Tuning a nanobody against an SRPBCC family protein

The target is an SRPBCC family protein from the Terrabacteria group, possibly a single domain of it: MSIDIDAPPEAVWPYLVEPEKTMEWFTALKRFDWTSEPGGVGSTFYWLEEASGRQFNINFETTEWEPNRVFAYRMTDGDFFKSYDERWTIDEIPGGCRFTFNDHIVFPYGPIGWIIGYFAARNAATEGAEIRENLKRIVEAEAN

The binder starts as this nanobody: EVQLVESGGGLVQAGGSLRLSCVASGITVEDSALAWYRQPPGNERDWVATIFEDEPFYADSVKGRFTVSRDNAKNTLYLQMNSLEPEDTATYYCWDYWNPIWGQGTLVTVSS

A model of the two together, with the target as the first chain:
Amino acid sequence: MSIDIDAPPEAVWPYLVEPEKTMEWFTALKRFDWTSEPGGVGSTFYWLEEASGRQFNINFETTEWEPNRVFAYRMTDGDFFKSYDERWTIDEIPGGCRFTFNDHIVFPYGPIGWIIGYFAARNAATEGAEIRENLKRIVEAEAN
Amino acid sequence: EVQLVESGGGLVQAGGSLRLSCVASGITVEDSALAWYRQPPGNERDWVATIFEDEPFYADSVKGRFTVSRDNAKNTLYLQMNSLEPEDTATYYCWDYWNPIWGQGTLVTVSS
Repeated sequence: MSIDIDAPPEAVWPYLVEPEKTMEWFTALKRFDWTSEPGGVGSTFYWLEEASGRQFNINFETTEWEPNRVFAYRMTDGDFFKSYDERWTIDEIPGGCRFTFNDHIVFPYGPIGWIIGYFAARNAATEGAEIRENLKRIVEAEAN
Repeated sequence: EVQLVESGGGLVQAGGSLRLSCVASGITVEDSALAWYRQPPGNERDWVATIFEDEPFYADSVKGRFTVSRDNAKNTLYLQMNSLEPEDTATYYCWDYWNPIWGQGTLVTVSS
């Protein structure tokens, strides 16, 4: 799932990796704390994520790190999800960049987890589009 | 405290019908992901049915015979079981996905 942003990759990158900036556009994210030195493969961080009135505590480890290009991570510990992987990329294009995110989130408890995951994936197509539009709006406002 | 109380089980002949109830307290069935499970004698608990986002879902073994529904005013989940077969014999449990607890169960015995 992608969005084109009328700004260079370096204008977008802080909004992926700096907690205060990430929380400006990713409104489900209620807390983002680096728990190691920020950045680089093997760095660690914590999220408090809120959805549908429920809070999720998630610890992550960075699996890919290319400044202004790639930020990918994997859940190492959490209080709910079976697994949680995401990969955020920024590709330079004429006139700006293209932000893409790919996630793989697995809900626990067998068949019911599969059902809830199905609805979450359907809602992610809509809610993810709104969140990406938030990022675009905020980054483009800063650039101007 | 979340509590789930199942009722409506009993002895029924094959081809018969029963309606199970699960009365919830401490949660609202409308806002929850409640499910029916069953545990046949000597076996593990198997998922039977759930209602989520106002849509019902069923295990293949019960599709077309069982109907899950809820009554939000009574805070109750139901399982209507029709065309019962001896292999439906089990203790039936209500389960809350968001607060993973089990009810006490209600025994259904289907005689041949």

Residues are numbered sequentially along each chain, without an antibody numbering scheme. The target site centers on a hydrophobic helical stretch bearing Pro111, Ile112, Ile115, Ile116 and Phe119, followed by Arg122 and Asn123. Nearby target loops supply Phe80, Pro108 and Tyr109, and a strand supplies Arg54.

All structures and binding outcomes here are computed estimates, and none has been measured. Each step mutates the best design so far and is compared with it.

Step 1 makes Y97K in CDR3. Binder Tyr97 lies against target Phe80, Pro108, Tyr109, Ile112, Gly113 and Ile116, and hydrogen-bonds to the Pro108 backbone. This variant is predicted to be a far weaker binder, with no reliable bound arrangement, and is dropped. Lysine probably cannot fill the ring's space, and it brings charge into hydrophobic surroundings.

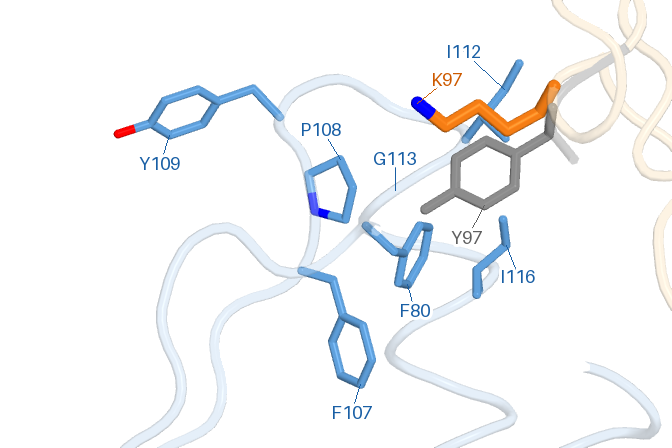
Y97K, with the old side chain gray, the new one orange, and target residues including Phe80, Pro108 and Tyr109 blue. These views use one predicted model apiece and draw its polar contacts as dashes; only those that persist from model to model count as bonds in the text.

Step 2 makes W98L, replacing a CDR3 tryptophan that rests on target Arg54, Phe80 and Ile116. Carrying it, the nanobody is expected to bind far more weakly, so Trp98 stays. The modelled placement becomes uncertain. Since leucine is also hydrophobic, the size and flat shape of the ring likely matter.

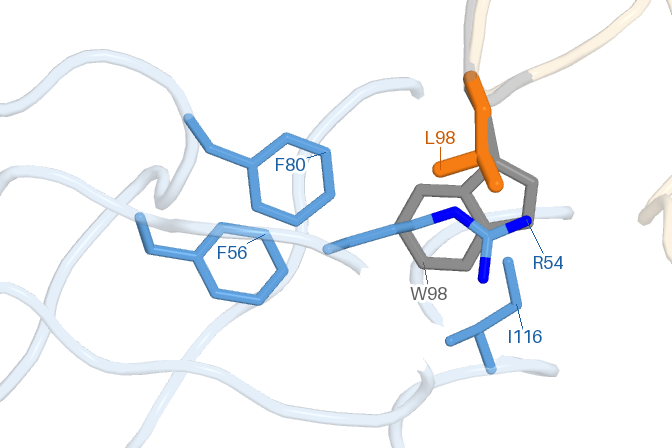
W98L, laid onto the earlier pose beside target Arg54, Phe56, Phe80 and Ile116.

Step 3 combines A35W, F57Y and Y97F. Binder Ala35 in CDR1 touches target Ile112, Phe57 in CDR2 touches target Ile115 and Phe119, and Tyr97 bonds to the target backbone. The prediction: a far worse binder, which is discarded. No dependable contacts emerge. Crowding by tryptophan or loss of the Tyr97 hydroxyl could be responsible, but the three effects cannot be separated.

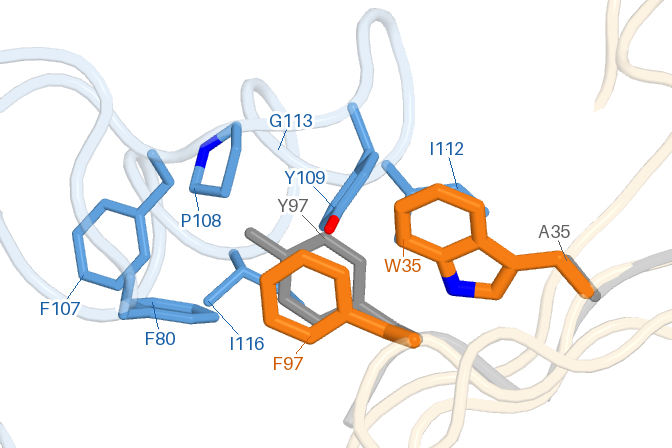
Y97F and A35W, overlaid on the earlier pose near target Pro108, Tyr109 and Ile112.

Step 4 makes F52I, Y97S and W98L. Binder Phe52 in CDR2 covers target Ile115, Ile116 and Phe119, while the two CDR3 rings share target Phe80 and Ile116. This design is computed to bind far more weakly and is set aside. It has no clear docking position, plausibly because so much aromatic surface is gone. W98L alone already carries a large penalty.

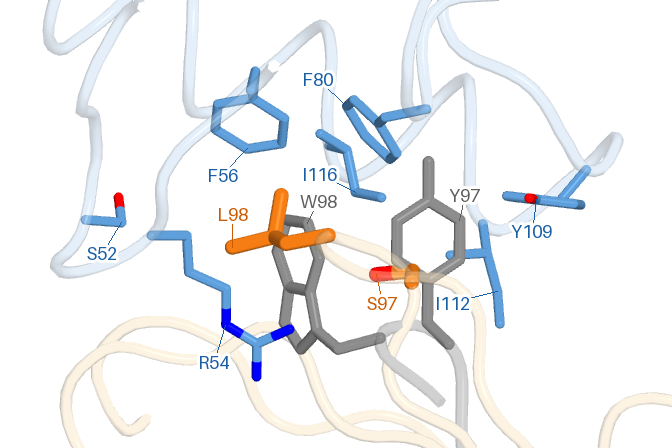
Y97S and W98L near target Arg54, Phe80, Tyr109 and Ile116.

Step 5 makes F52Y, E53Q and P100E. Binder Phe52 lies on the target helix, neighboring Glu53 touches target Phe119, and Pro100 in CDR3 touches target Tyr109. The combination seems to help predicted binding, and all three mutations enter the best design so far.

Binder Tyr52 keeps the helix contacts, and Gln53 adds a hydrogen bond to target Asn123. Binder Glu100 forms a salt bridge with target Arg54, lies against Phe80 and Tyr109, and hydrogen-bonds to the latter. Elsewhere, binder Glu55 pairs with target Arg122, while Trp98 reaches target Ser52 and trades its packing against Arg54 for a backbone hydrogen bond. Polar partners around the hydrophobic patch may explain the gain, though no single mutation can be credited.

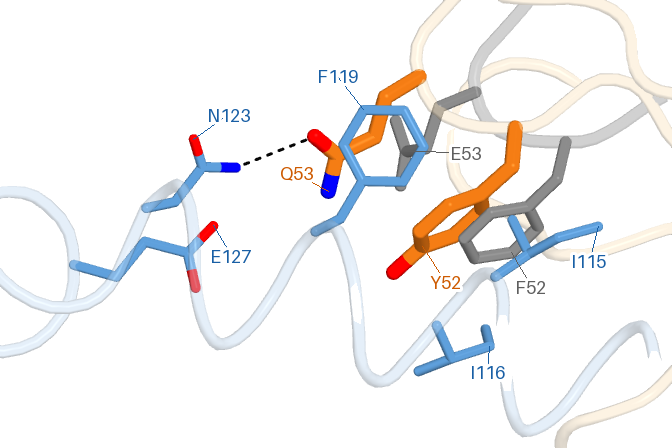
F52Y and E53Q beside target Ile115, Ile116, Phe119 and Asn123.

Step 6 makes E55I in CDR2, where the glutamate touches target Phe119 and pairs with Arg122. The variant is predicted to be about equally effective, so Glu55 stays. Isoleucine keeps the Phe119 contact and loses the salt bridge. That pairing may contribute little, as is common when water competes for the charges.

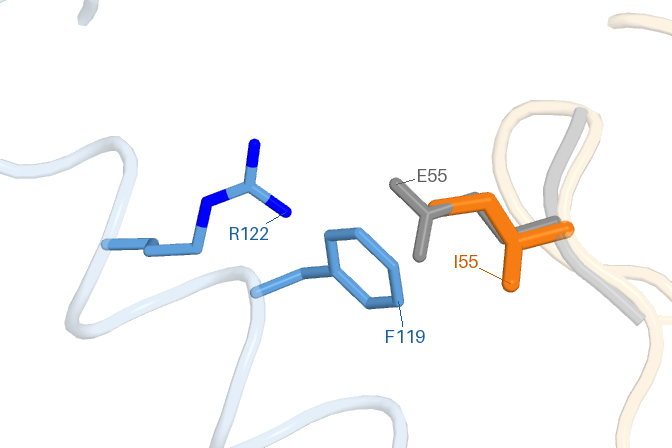
E55I beside target Phe119 and Arg122.

Step 7 makes A33G, T50N and F57Y. Binder Ala33 in CDR1 grazes target Ile116, Thr50 in CDR2 grazes target Ile112 and Ile115, and Phe57 rests on the helix. With these mutations, the nanobody is expected to be a far weaker binder, and none is kept. The complex cannot be modelled with confidence. Added polarity near the isoleucines, or flexibility from glycine, may be the cause. F57Y also appears in step 3, but again in company.

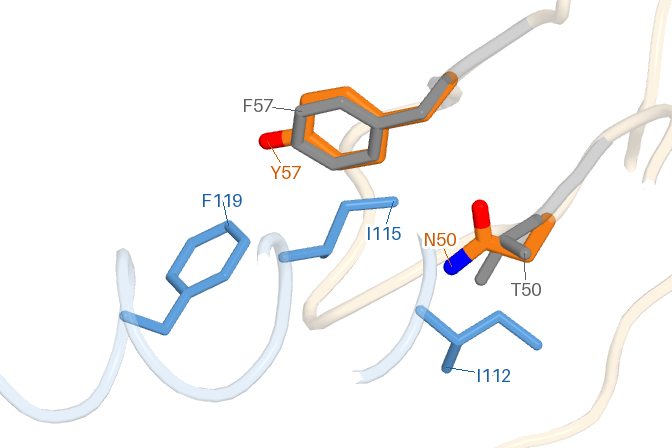
F57Y and T50N, placed on the earlier pose near target Ile112, Ile115 and Phe119.

Step 8 makes T50I, changing the threonine that lightly brushes target Ile112 and Ile115. The computed result: a better binder, and Ile50 is carried forward. It still only brushes those residues, while binder Ala35, Tyr52 and Tyr97 lose their packing against target Ile112, Ile115 and Gly113, respectively. The contacts do not explain the gain, although a nonpolar side chain may suit this neighborhood better.

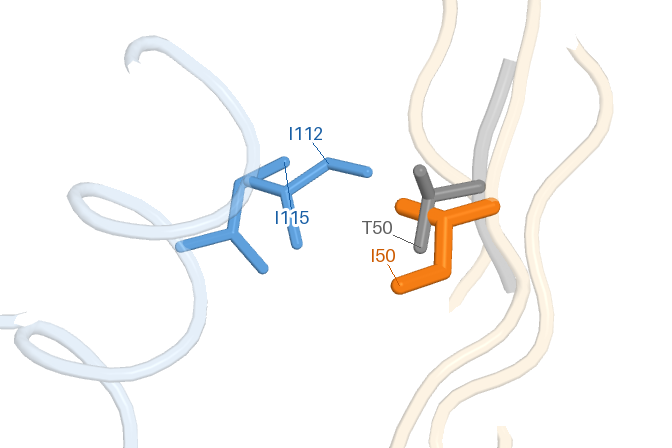
T50I beside target Ile112 and Ile115.

Step 9 makes F57M, W98D and E100M. Binder Phe57 meets target Ile115 and Phe119, Trp98 meets target Ser52, Phe80, Phe107 and Ile116, and Glu100 bonds to target Arg54 and Tyr109. This design is predicted to bind far more weakly and is dropped. No trustworthy pose results. Aspartate is probably a poor substitute for a large ring among phenylalanines, and losing the salt bridge may add to the cost.

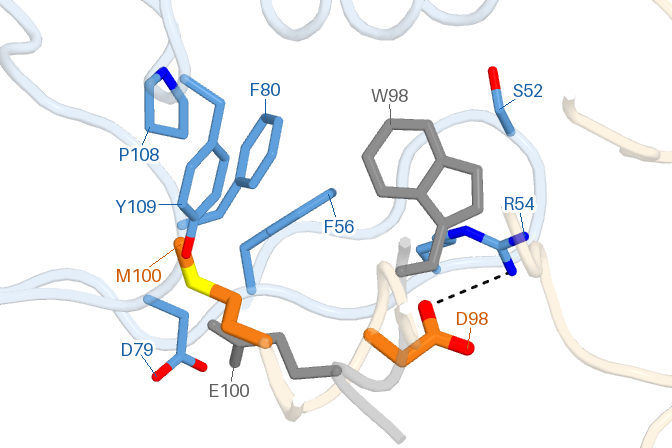
W98D and E100M near target Arg54, Phe56, Phe80 and Tyr109.

Step 10 makes I50N, Y52G and E100V. Binder Ile50 skims the target helix, Tyr52 covers target Ile116 and Phe119, and Glu100 engages target Arg54, Phe80 and Tyr109. Together they seem to hurt predicted binding badly and are not retained. The binding geometry is unresolved. Plausibly, glycine leaves a gap, asparagine is too polar, and valine cannot replace the glutamate's bonds.

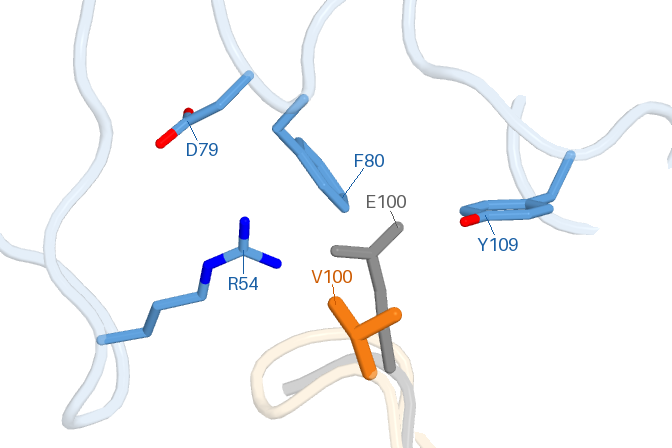
E100V, superposed on the earlier pose near target Arg54, Asp79, Phe80 and Tyr109.

Step 11 makes Y52W, W95K and Y97N. Binder Tyr52 sits on the target helix, while Trp95 and Tyr97 in CDR3 both contact target Tyr109 and Ile112. The variant is modelled as a far weaker binder, with no settled position, and is discarded. Swapping two rings for charged and polar groups likely disrupts hydrophobic packing. The effect of Y52W itself remains unknown.

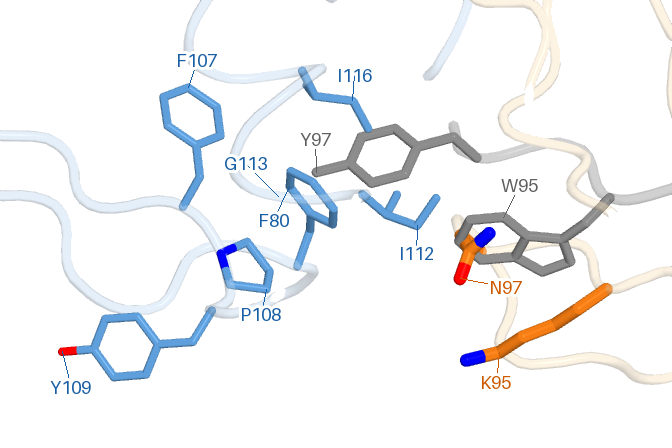
Y97N and W95K near target Phe80, Pro108, Tyr109 and Ile112.

Step 12 makes E55I again, now with Ile50 present. Binder Glu55 still touches target Phe119 and pairs with Arg122. Carrying the mutation, the nanobody is expected to bind about as well as the best design so far, which stands. Again only the Phe119 contact survives, supporting the idea that this salt bridge is replaceable.

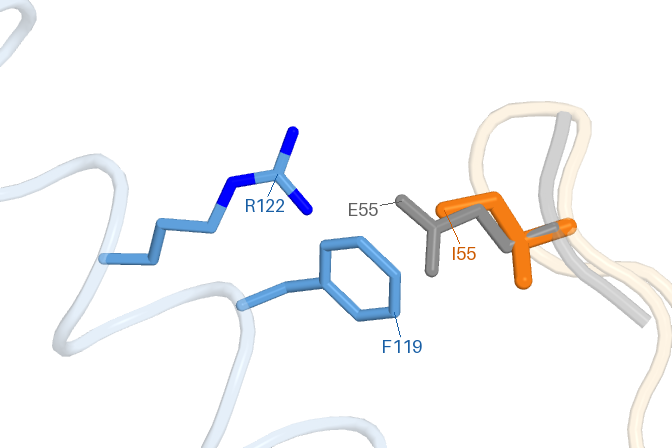
E55I with target Phe119 and Arg122.

Step 13 makes N99H in CDR3, where asparagine makes only faint contact with target Ser52, Gly53 and Arg54. The prediction: a better binder, so His99 is carried forward. Histidine hydrogen-bonds to the backbone of target Gly53. Its slightly longer reach probably turns a near miss into a useful interaction.

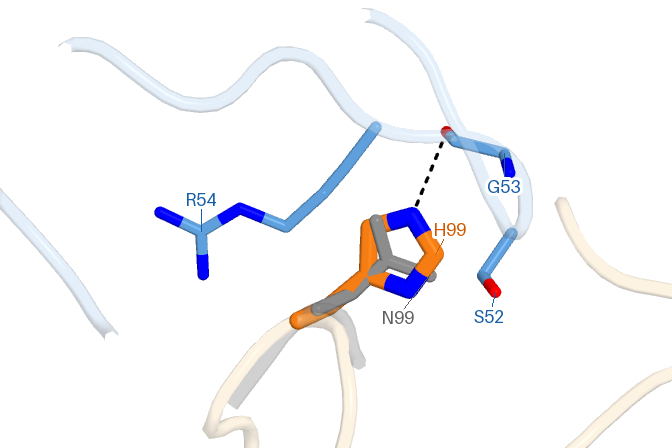
N99H beside target Ser52, Gly53 and Arg54.

Step 14 makes Q53F, W95Y and E100A. Binder Gln53 contacts target Phe119 and Asn123, Trp95 contacts target Tyr109 and Ile112, and Glu100 bonds to target Arg54 and Tyr109. This design is computed to bind far more weakly and is set aside. Its placement is uncertain. The smaller ring or the lost polar bonds could each contribute.

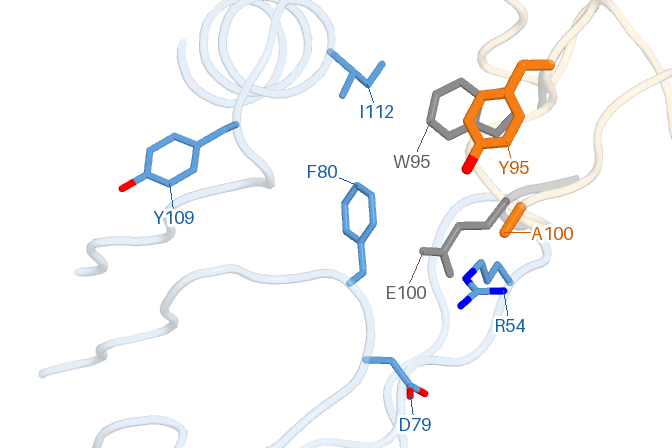
E100A and W95Y near target Arg54, Phe80, Tyr109 and Ile112.

Step 15 makes Q53E, restoring the starting residue where glutamine touches target Phe119 and hydrogen-bonds to Asn123. The mutation seems to matter little for predicted binding, so Gln53 stays. Glutamate keeps the packing but loses the hydrogen bond. This suggests that the gain in step 5 owes more to F52Y, P100E or both.

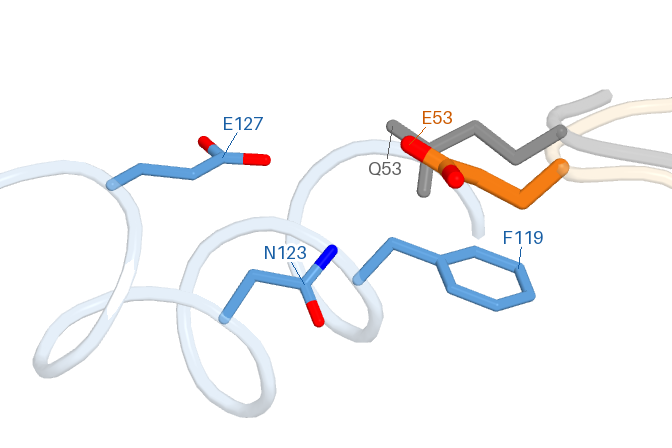
Q53E beside target Phe119, Asn123 and Glu127.

The overall best design carries T50I, F52Y, E53Q, N99H and P100E. Its interface is confidently modelled, and it is predicted to bind far better than the start: EVQLVESGGGLVQAGGSLRLSCVASGITVEDSALAWYRQPPGNERDWVAIIYQDEPFYADSVKGRFTVSRDNAKNTLYLQMNSLEPEDTATYYCWDYWHEIWGQGTLVTVSS

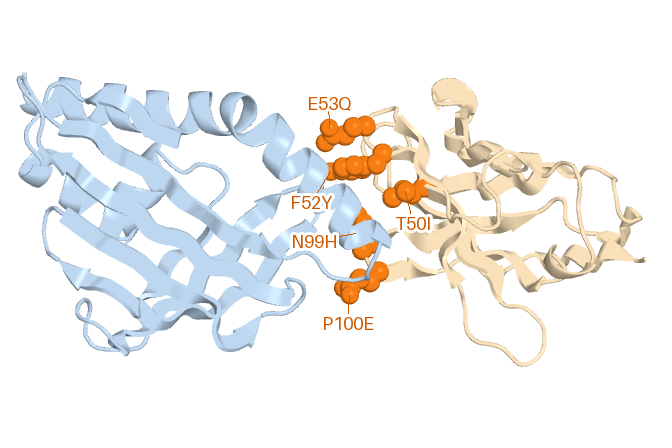
The final complex, with the target pale blue, the binder pale orange and the mutated side chains as orange spheres.

Against this target, the predictions favor a broad aromatic surface. Binder Tyr97 and Trp98 have the most direct support, covering the patch around target Phe80 and Ile116. Binder Trp95, Tyr52 and Phe57, with framework Tyr37 and Trp47, extend that cover along the helix, though their separate contributions are untested.

Around these rings, the predictions favor nonpolar isoleucine at binder position 50 and a hydrogen-bonding histidine at 99. Glutamate at 100, facing target Arg54 and Tyr109, looks worth keeping, although it only ever changes alongside other residues. Binder positions 53 and 55 are more forgiving, accepting glutamine or glutamate and glutamate or isoleucine, respectively. The predictions argue against replacing the CDR3 rings with smaller or charged side chains and, less firmly, against adding polar groups beside target Ile112 and Ile115.